# Fitting a nanobody to ribosome hibernation promoting factor

A surface that mixes carboxylates with hydrocarbon poses a double problem: a binder must cover the nonpolar groups without stranding charged ones away from water or a partner. This site on the target, ribosome hibernation promoting factor, was such a surface, with acidic loops beside helices bearing leucine, isoleucine and tyrosine.

Target sequence: MNLTISGHHLDLTAPIRAYTKEKMKRLERHFDHLIDAQVILSVEKERQKAEATIRCSGATLHAEAIHSDLYAAIDLLADKLDQQTRKHKDKRRDHHASEVVHHQASL

Starting nanobody: EVQLVESGGGLVQPGGSLRLSCAASGFTLSVTSSAWFRQAPGKEREGVSGINLKRGSTYYADSVKGRFTISSDNAKNTVYLQMNSLRPEDTAVYYCARGQASILRLMKSEFADYWGKGTLVTVSS

Modelled complex:
Amino acid sequence: MNLTISGHHLDLTAPIRAYTKEKMKRLERHFDHLIDAQVILSVEKERQKAEATIRCSGATLHAEAIHSDLYAAIDLLADKLDQQTRKHKDKRRDHHASEVVHHQASL
Amino acid sequence: EVQLVESGGGLVQPGGSLRLSCAASGFTLSVTSSAWFRQAPGKEREGVSGINLKRGSTYYADSVKGRFTISSDNAKNTVYLQMNSLRPEDTAVYYCARGQASILRLMKSEFADYWGKGTLVTVSS
Repeated sequence: MNLTISGHHLDLTAPIRAYTKEKMKRLERHFDHLIDAQVILSVEKERQKAEATIRCSGATLHAEAIHSDLYAAIDLLADKLDQQTRKHKDKRRDHHASEVVHHQASL
Repeated sequence: EVQLVESGGGLVQPGGSLRLSCAASGFTLSVTSSAWFRQAPGKEREGVSGINLKRGSTYYADSVKGRFTISSDNAKNTVYLQMNSLRPEDTAVYYCARGQASILRLMKSEFADYWGKGTLVTVSS
């Protein structure tokens, strides 16, 4: 997965990059065809926002989370994305299985 | 470049007091918390106290509660650690850290974004 992390009104330090990268890598365990991810981390006053757009086979997933702690916002973001990737993986698997059976039956 | 410079360390007798200072300079976007760590010889670096730079809320490790007080002067971009009733087991190099994490998360050194070079505190008769 090609991962891009950008920051608005914050320093993208090694701890922040490492934490975000680790959380996003765990997503790959649930989804074999993640192509790239764009993560945007931002700060507005006391609100820390983490948002991501993920491209995968035939879909684009998006989530965001806000917390007073940036690392907690990243945690919440990862949880939302994990739920979406599991839901998308199950749907794609069902469509692929049905498509294969349907094609075989038609041929 | 972001720099954190500690000062105020030294030799003090048991029961004595020291005040550590941590002056910050350079570019510091979005820093949320400051913390003091210490590392005694042969031991791992441990978080001692933290402060939220905007709200002023504080945290203390159990080993220093009631003896140490953390404070900030935002106009001077400086954080202080007042250390009272010092004990020999407080002997360590004290490090200032700052981070974009909350206080409790910053108590783990892996979440510190910026570090000072340390100041030695020796508590001995």

All structures were computer models, and every effect on binding was predicted from them rather than measured. Numbering runs sequentially along each chain and follows no antibody scheme. Residues belong to the nanobody unless assigned to the target.

At the start, the third binding loop, CDR3, made most of the contacts. Its Ala101, Arg105 and Phe111 lay against target Tyr71, and Arg105 formed salt bridges with target Asp69 and Asp75. CDR1 rested on target Leu10. Each step modified the best design so far, called the parent.

## Tyrosine in place of Lys54

Lys54, in CDR2, only grazed target Lys45. Tyrosine in its place was predicted to be helpful and was kept.

The tyrosine lay against target Lys45 and Glu46 and hydrogen-bonded to the backbone of that lysine. Elsewhere, Gln100 shifted from target Ile16 to target Leu70, and Asp113 took up contact with the isoleucine. The ring probably supplied a broader surface, while removing a positive charge beside a target lysine.

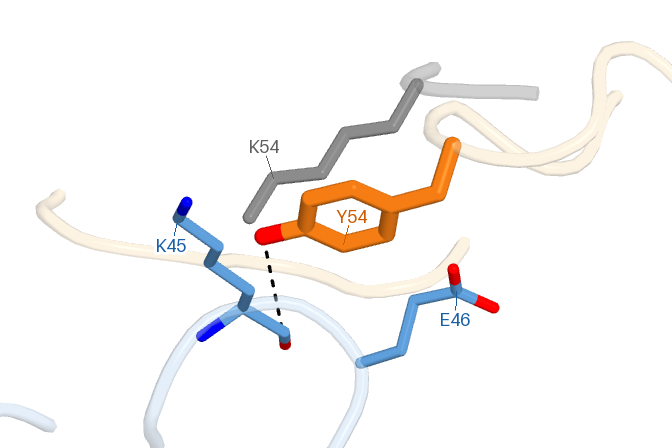
Tyrosine (orange) in place of Lys54 (gray), with target Lys45 and Glu46 (blue). Dashes in these pictures mark polar contacts in a single prediction; the text goes by what most predictions agree on, which may be fewer bonds.

## Leucine in place of Tyr114

Tyr114, in CDR3, touched target Asp11 and Thr13 and hydrogen-bonded to the aspartate. With leucine there, the design was predicted to bind far worse, and the parent stood.

No reliable binding arrangement emerged, so new contacts could not be assigned. A branched aliphatic group may be a poor substitute for a flat, polar ring against this loop.

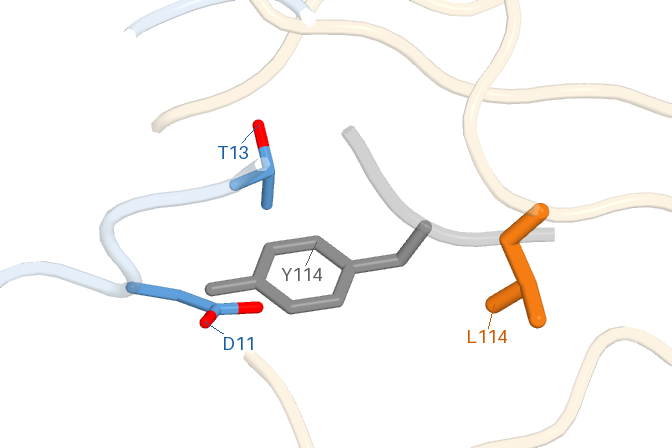
Leucine in place of Tyr114, with target Asp11 and Thr13.

## Aspartate in place of Leu29, isoleucine in place of Arg55, tryptophan in place of Tyr114

This step involved all three loops. Leu29 rested on target His9, Arg55 formed a salt bridge with target Glu46, and Tyr114 met target Asp11 and Thr13. The combination came out far behind in the prediction and was dropped.

The model could not place this variant with confidence. Loss of the charge pair, an added carboxylate or the bulkier ring could each have contributed.

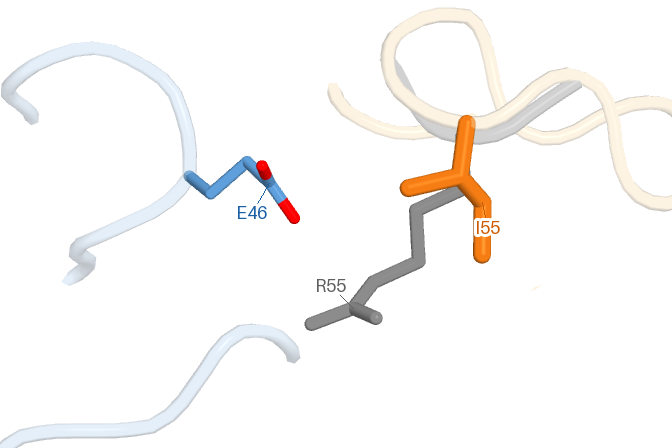
Isoleucine in place of Arg55, overlaid on the parent's pose, with target Glu46.

## Glycine in place of Ser30

Ser30, in CDR1, hydrogen-bonded to the backbone of target Lys45. Glycine was computed to be unfavorable, so serine stayed.

The glycine backbone bonded to target Gln48 instead, and Tyr114 no longer lay against target Asp11. Glycine allows a loop more conformations, which may have raised the cost of ordering CDR1 on the target.

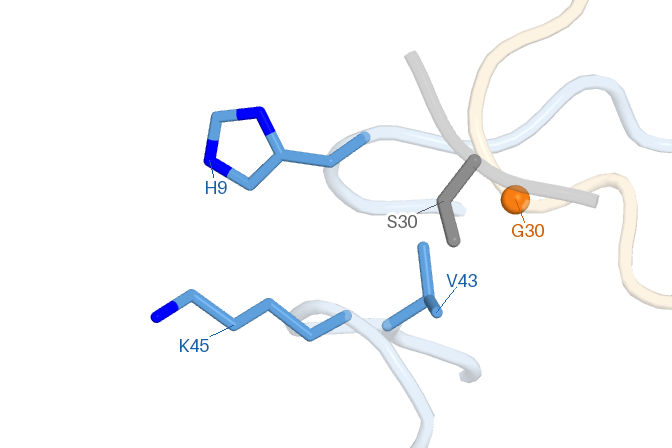
Glycine in place of Ser30, with target His9, Val43 and Lys45.

## Glycine in place of Tyr54

Tyr54 covered target Lys45 and Glu46 and bonded to the backbone there. With glycine in its place, the modelled interface deteriorated, and tyrosine was retained.

Gly54 made no lasting contact. Although Arg105 gained a hydrogen bond to target Tyr19, Thr32 lost its bond to target Gln48, Arg55 its salt bridge, and Tyr114 its packing against target Asp11. The ring therefore seemed to steady other contacts besides making its own.

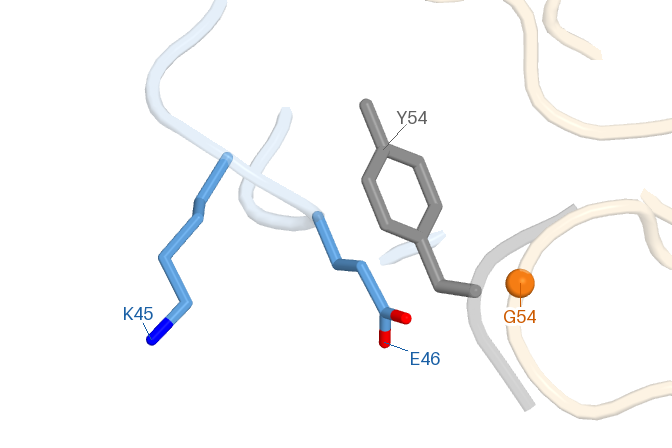
Glycine in place of Tyr54, with target Lys45 and Glu46.

## Leucine in place of Ala101, valine in place of Ser102, arginine in place of Ala112

Within CDR3, Ala101 sat against target Tyr71, Ser102 held target Asp69 through both backbone and side-chain hydrogen bonds, and Ala112 brushed target Pro15. Together the replacements were predicted to be very harmful, and none was kept.

No dependable complex was obtained. All three enlarged small residues, and valine also removed a hydroxyl, so crowding or a lost hydrogen bond was plausible, though no single replacement could be blamed.

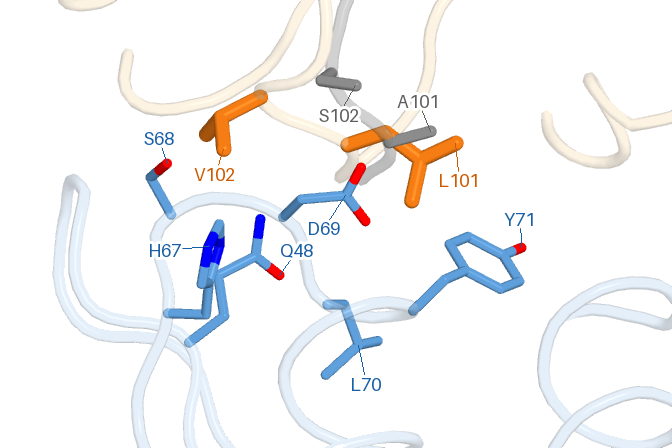
Valine in place of Ser102 and leucine in place of Ala101, overlaid on the parent's pose, with target residues including Asp69 and Tyr71.

## Histidine in place of Ser102

Here histidine alone replaced Ser102, the hydrogen-bonding partner of target Asp69. The variant was predicted to bind far worse and was set aside.

Its position on the target was uncertain. Histidine can donate a hydrogen bond, but its ring probably could not reproduce the close approach of serine's hydroxyl to the carboxylate.

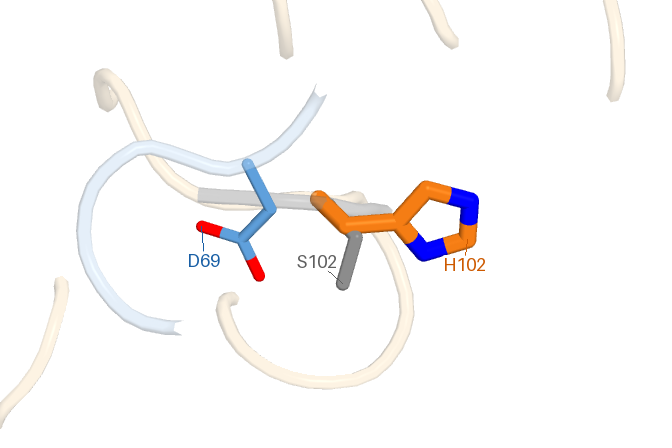
Histidine in place of Ser102, with target Asp69.

## Serine in place of Leu29

Leu29, in CDR1, leaned on target His9. The serine variant came out ahead in the prediction and became the parent.

Ser29 hydrogen-bonded to the backbone of target His9, while Tyr54 lost its bond to the backbone of target Lys45. A small hydroxyl group apparently suited the accessible peptide groups of this target loop better than a hydrocarbon did.

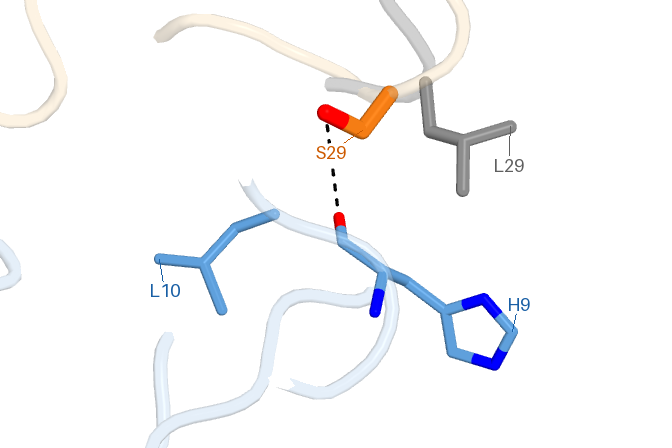
Serine in place of Leu29, with target His9 and Leu10.

## Isoleucine in place of Phe111, glutamine in place of Asp113, lysine in place of Tyr114

Phe111 lay against target Tyr19 and Tyr71. Asp113 hydrogen-bonded to target Thr13 and Tyr71, and Tyr114 to target Asp11. Replacing all three was computed to be strongly unfavorable, leaving the parent unchanged.

The prediction gave no trustworthy pose. Two rings and a carboxylate had disappeared at once, probably disrupting this end of CDR3, but their separate costs were unresolved.

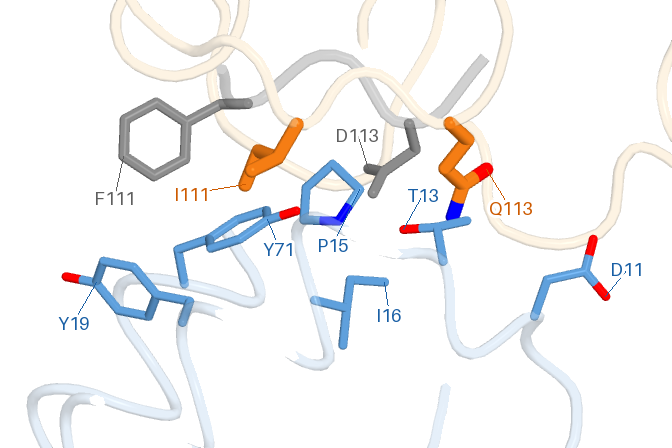
Glutamine in place of Asp113 and isoleucine in place of Phe111, overlaid on the parent's pose, with target residues including Thr13, Tyr19 and Tyr71.

## Asparagine in place of Asp113

Besides bonding to target Thr13 and Tyr71, Asp113 touched target Ile16. Asparagine, its neutral counterpart, was predicted to be very harmful and was not adopted.

Asn113 kept the same partners, so the contacts did not explain the result. One possibility is that a carboxylate accepted stronger hydrogen bonds from the target's hydroxyls than an amide could.

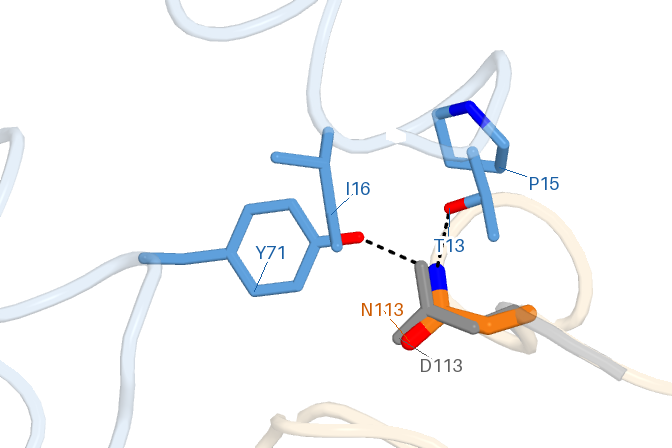
Asparagine in place of Asp113, with target Thr13, Pro15, Ile16 and Tyr71.

## Tyrosine in place of Ser102

Ser102 engaged target Asp69 through its hydroxyl and its backbone. With tyrosine there, the modelled interface deteriorated sharply, and serine remained.

Tyr102 preserved the backbone bond and the packing but not the side-chain bond, and Arg55 lost its salt bridge to target Glu46. Together with the histidine result, this suggested that the position needed a donor close to the main chain.

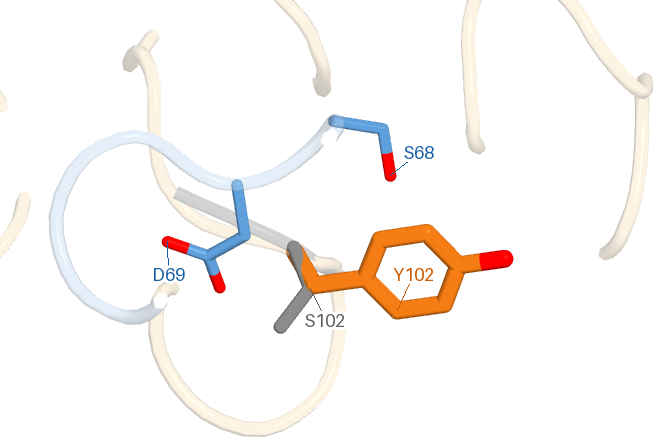
Tyrosine in place of Ser102, with target Ser68 and Asp69.

## Histidine in place of Tyr114

In this parent, Tyr114 bonded to target Asp11 and rested on target Thr13. Histidine was predicted to be harmless but offered no clear gain, so tyrosine stayed.

His114 lay against target Asp11 without the hydrogen bond. Given the large predicted cost of leucine, a flat, polar ring seemed to matter more than that particular bond.

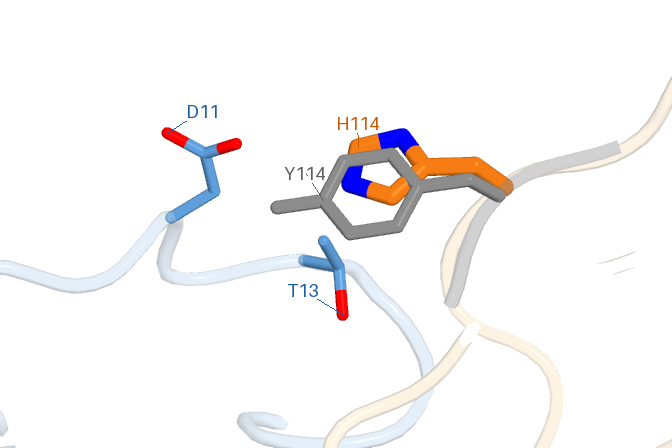
Histidine in place of Tyr114, with target Asp11 and Thr13.

## Serine in place of Thr28, isoleucine in place of Thr32, aspartate in place of Arg55

In CDR1, Thr28 had no regular partner and Thr32 hydrogen-bonded to target Gln48, while in CDR2 Arg55 paired with target Glu46. The variant came out about level in the prediction and was not carried forward.

Ser28 skimmed target Asp11, Ile32 settled against target Glu46 and Ser68, and Asp55 made no persistent contact. Either all three replacements mattered little, or gains and losses cancelled.

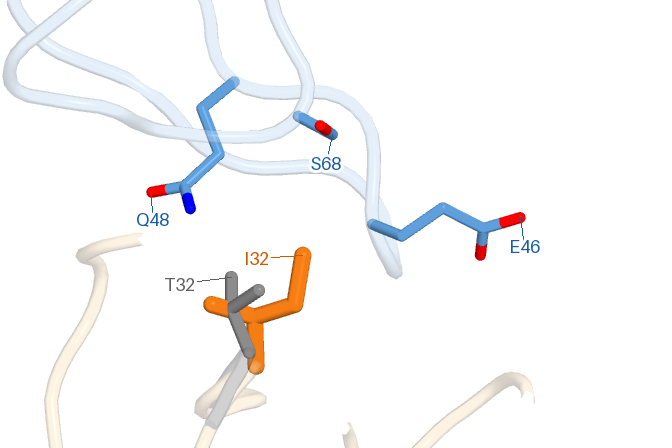
Isoleucine in place of Thr32, with target Glu46, Gln48 and Ser68.

## Aspartate in place of Gln100

Gln100, in CDR3, lay against target Gln48 and Leu70, and its backbone hydrogen-bonded to both. Aspartate was computed to be highly unfavorable and was discarded.

No convincing pose resulted. The shorter side chain would probably have held a charge near target Leu70, shedding water without gaining a compensating partner.

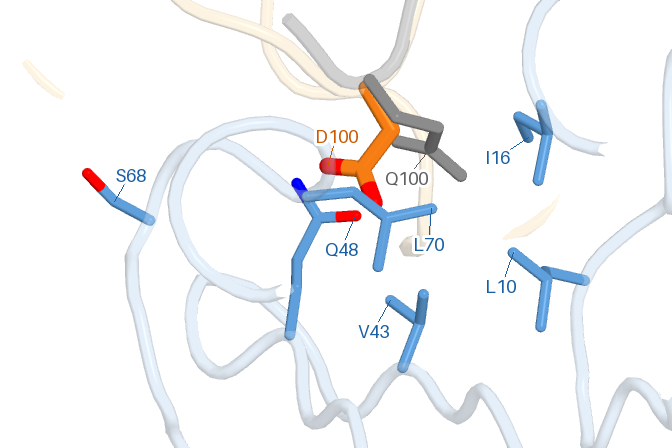
Aspartate in place of Gln100, overlaid on the parent's pose, with target residues including Leu10, Ile16, Val43 and Leu70.

## Isoleucine in place of Thr32

This step changed only Thr32, the partner of target Gln48. The design was predicted to bind better and became the parent.

Ile32 exchanged the hydrogen bond for packing against target Glu46 and Ser68, presumably filling the space more fully. Even polar residues offer carbon surfaces to pack against. The result also implied that the earlier companion replacements had masked a gain, most plausibly because Asp55 removed the salt bridge.

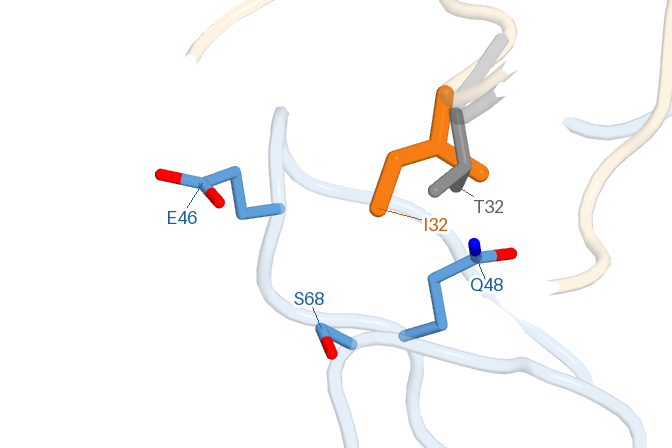
Isoleucine in place of Thr32, with target Glu46, Gln48 and Ser68.

## Proline in place of Ser30, phenylalanine in place of Gln100, valine in place of Ala112

Ser30 now only grazed target Val43 and Lys45, as Ala112 did target Pro15. Gln100 touched target Leu10, Gln48 and Leu70. With the three replacements the modelled interface improved, and all were kept.

Phe100 nestled among target Leu10, Ile16, Val43 and Leu70, keeping the backbone bond to the last. Pro30 sat against target Val43 and Lys45, while Val112 remained peripheral. Ser29 traded packing on target His9 for a bond to its backbone, Arg105 lost packing on target Asp69, and Tyr114 lost its bond to target Asp11. Burial of the phenyl ring and stiffening of CDR1 were both plausible causes, but neither was tested alone.

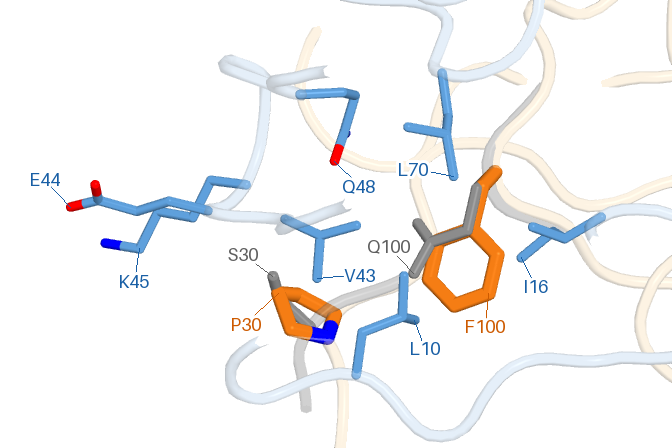
Phenylalanine in place of Gln100 and proline in place of Ser30, with target residues including Leu10, Ile16, Val43, Lys45 and Leu70.

## Proline in place of Ala101

The methyl group of Ala101 met target Tyr71. The proline variant came out far behind in the prediction, so alanine was retained.

Pro101 still touched that tyrosine, leaving the loss unexplained by contacts. Proline removes an amide hydrogen and restricts the backbone, which may have strained the loop between the hydrogen-bonded residues 100 and 102.

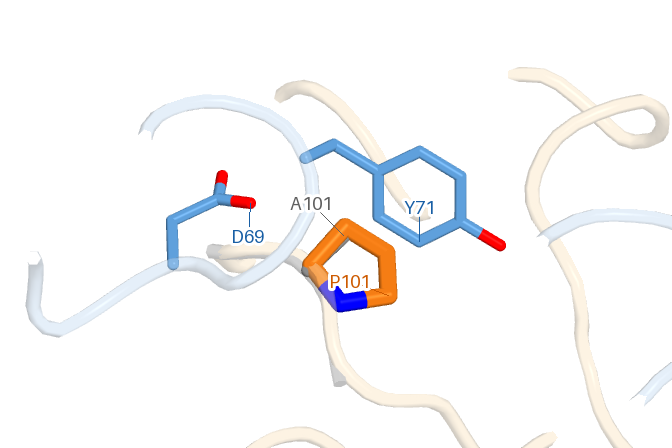
Proline in place of Ala101, with target Asp69 and Tyr71.

## The resulting design and the target's preferences

The best design carried Ser29, Pro30, Ile32, Tyr54, Phe100 and Val112. It was predicted to bind far better than the starting nanobody, and its interface was modelled with confidence.

Final sequence: EVQLVESGGGLVQPGGSLRLSCAASGFTSPVISSAWFRQAPGKEREGVSGINLYRGSTYYADSVKGRFTISSDNAKNTVYLQMNSLRPEDTAVYYCARGFASILRLMKSEFVDYWGKGTLVTVSS

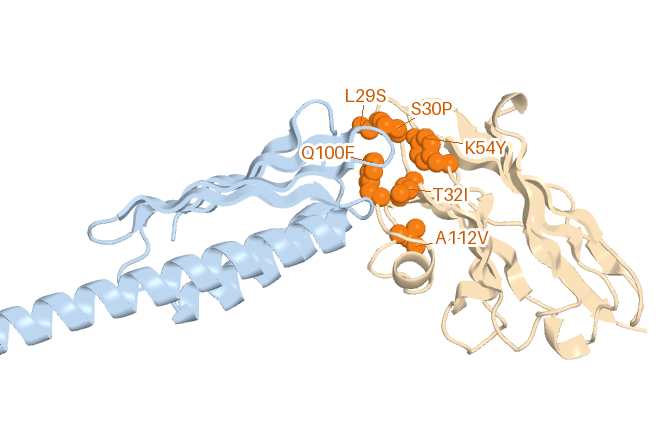
The final complex, with the target pale blue, the nanobody pale orange and the side chains that differ from the start as orange spheres.

The predictions favored a CDR3 with precise polar contacts: a small hydroxyl at 102 for target Asp69 and a carboxylate at 113 for target Thr13 and Tyr71, supported by alanine at 101 and a polar aromatic ring at 114. Phenylalanine at 100 covered the target's hydrophobic cluster, although its predicted benefit was seen only alongside Pro30 and Val112. Arg105 paired with target Asp69 and Asp75, and Phe111 covered target Tyr19 and Tyr71, but neither was varied alone.

Around this core, the predictions favored serine at 29, a branched hydrocarbon at 32, an aromatic ring at 54 and, less certainly, a positive charge at 55 facing target Glu46. They argued against glycine at 30 or 54, aspartate at 100, proline at 101, bulky rings at 102, a neutral amide at 113 and leucine at 114.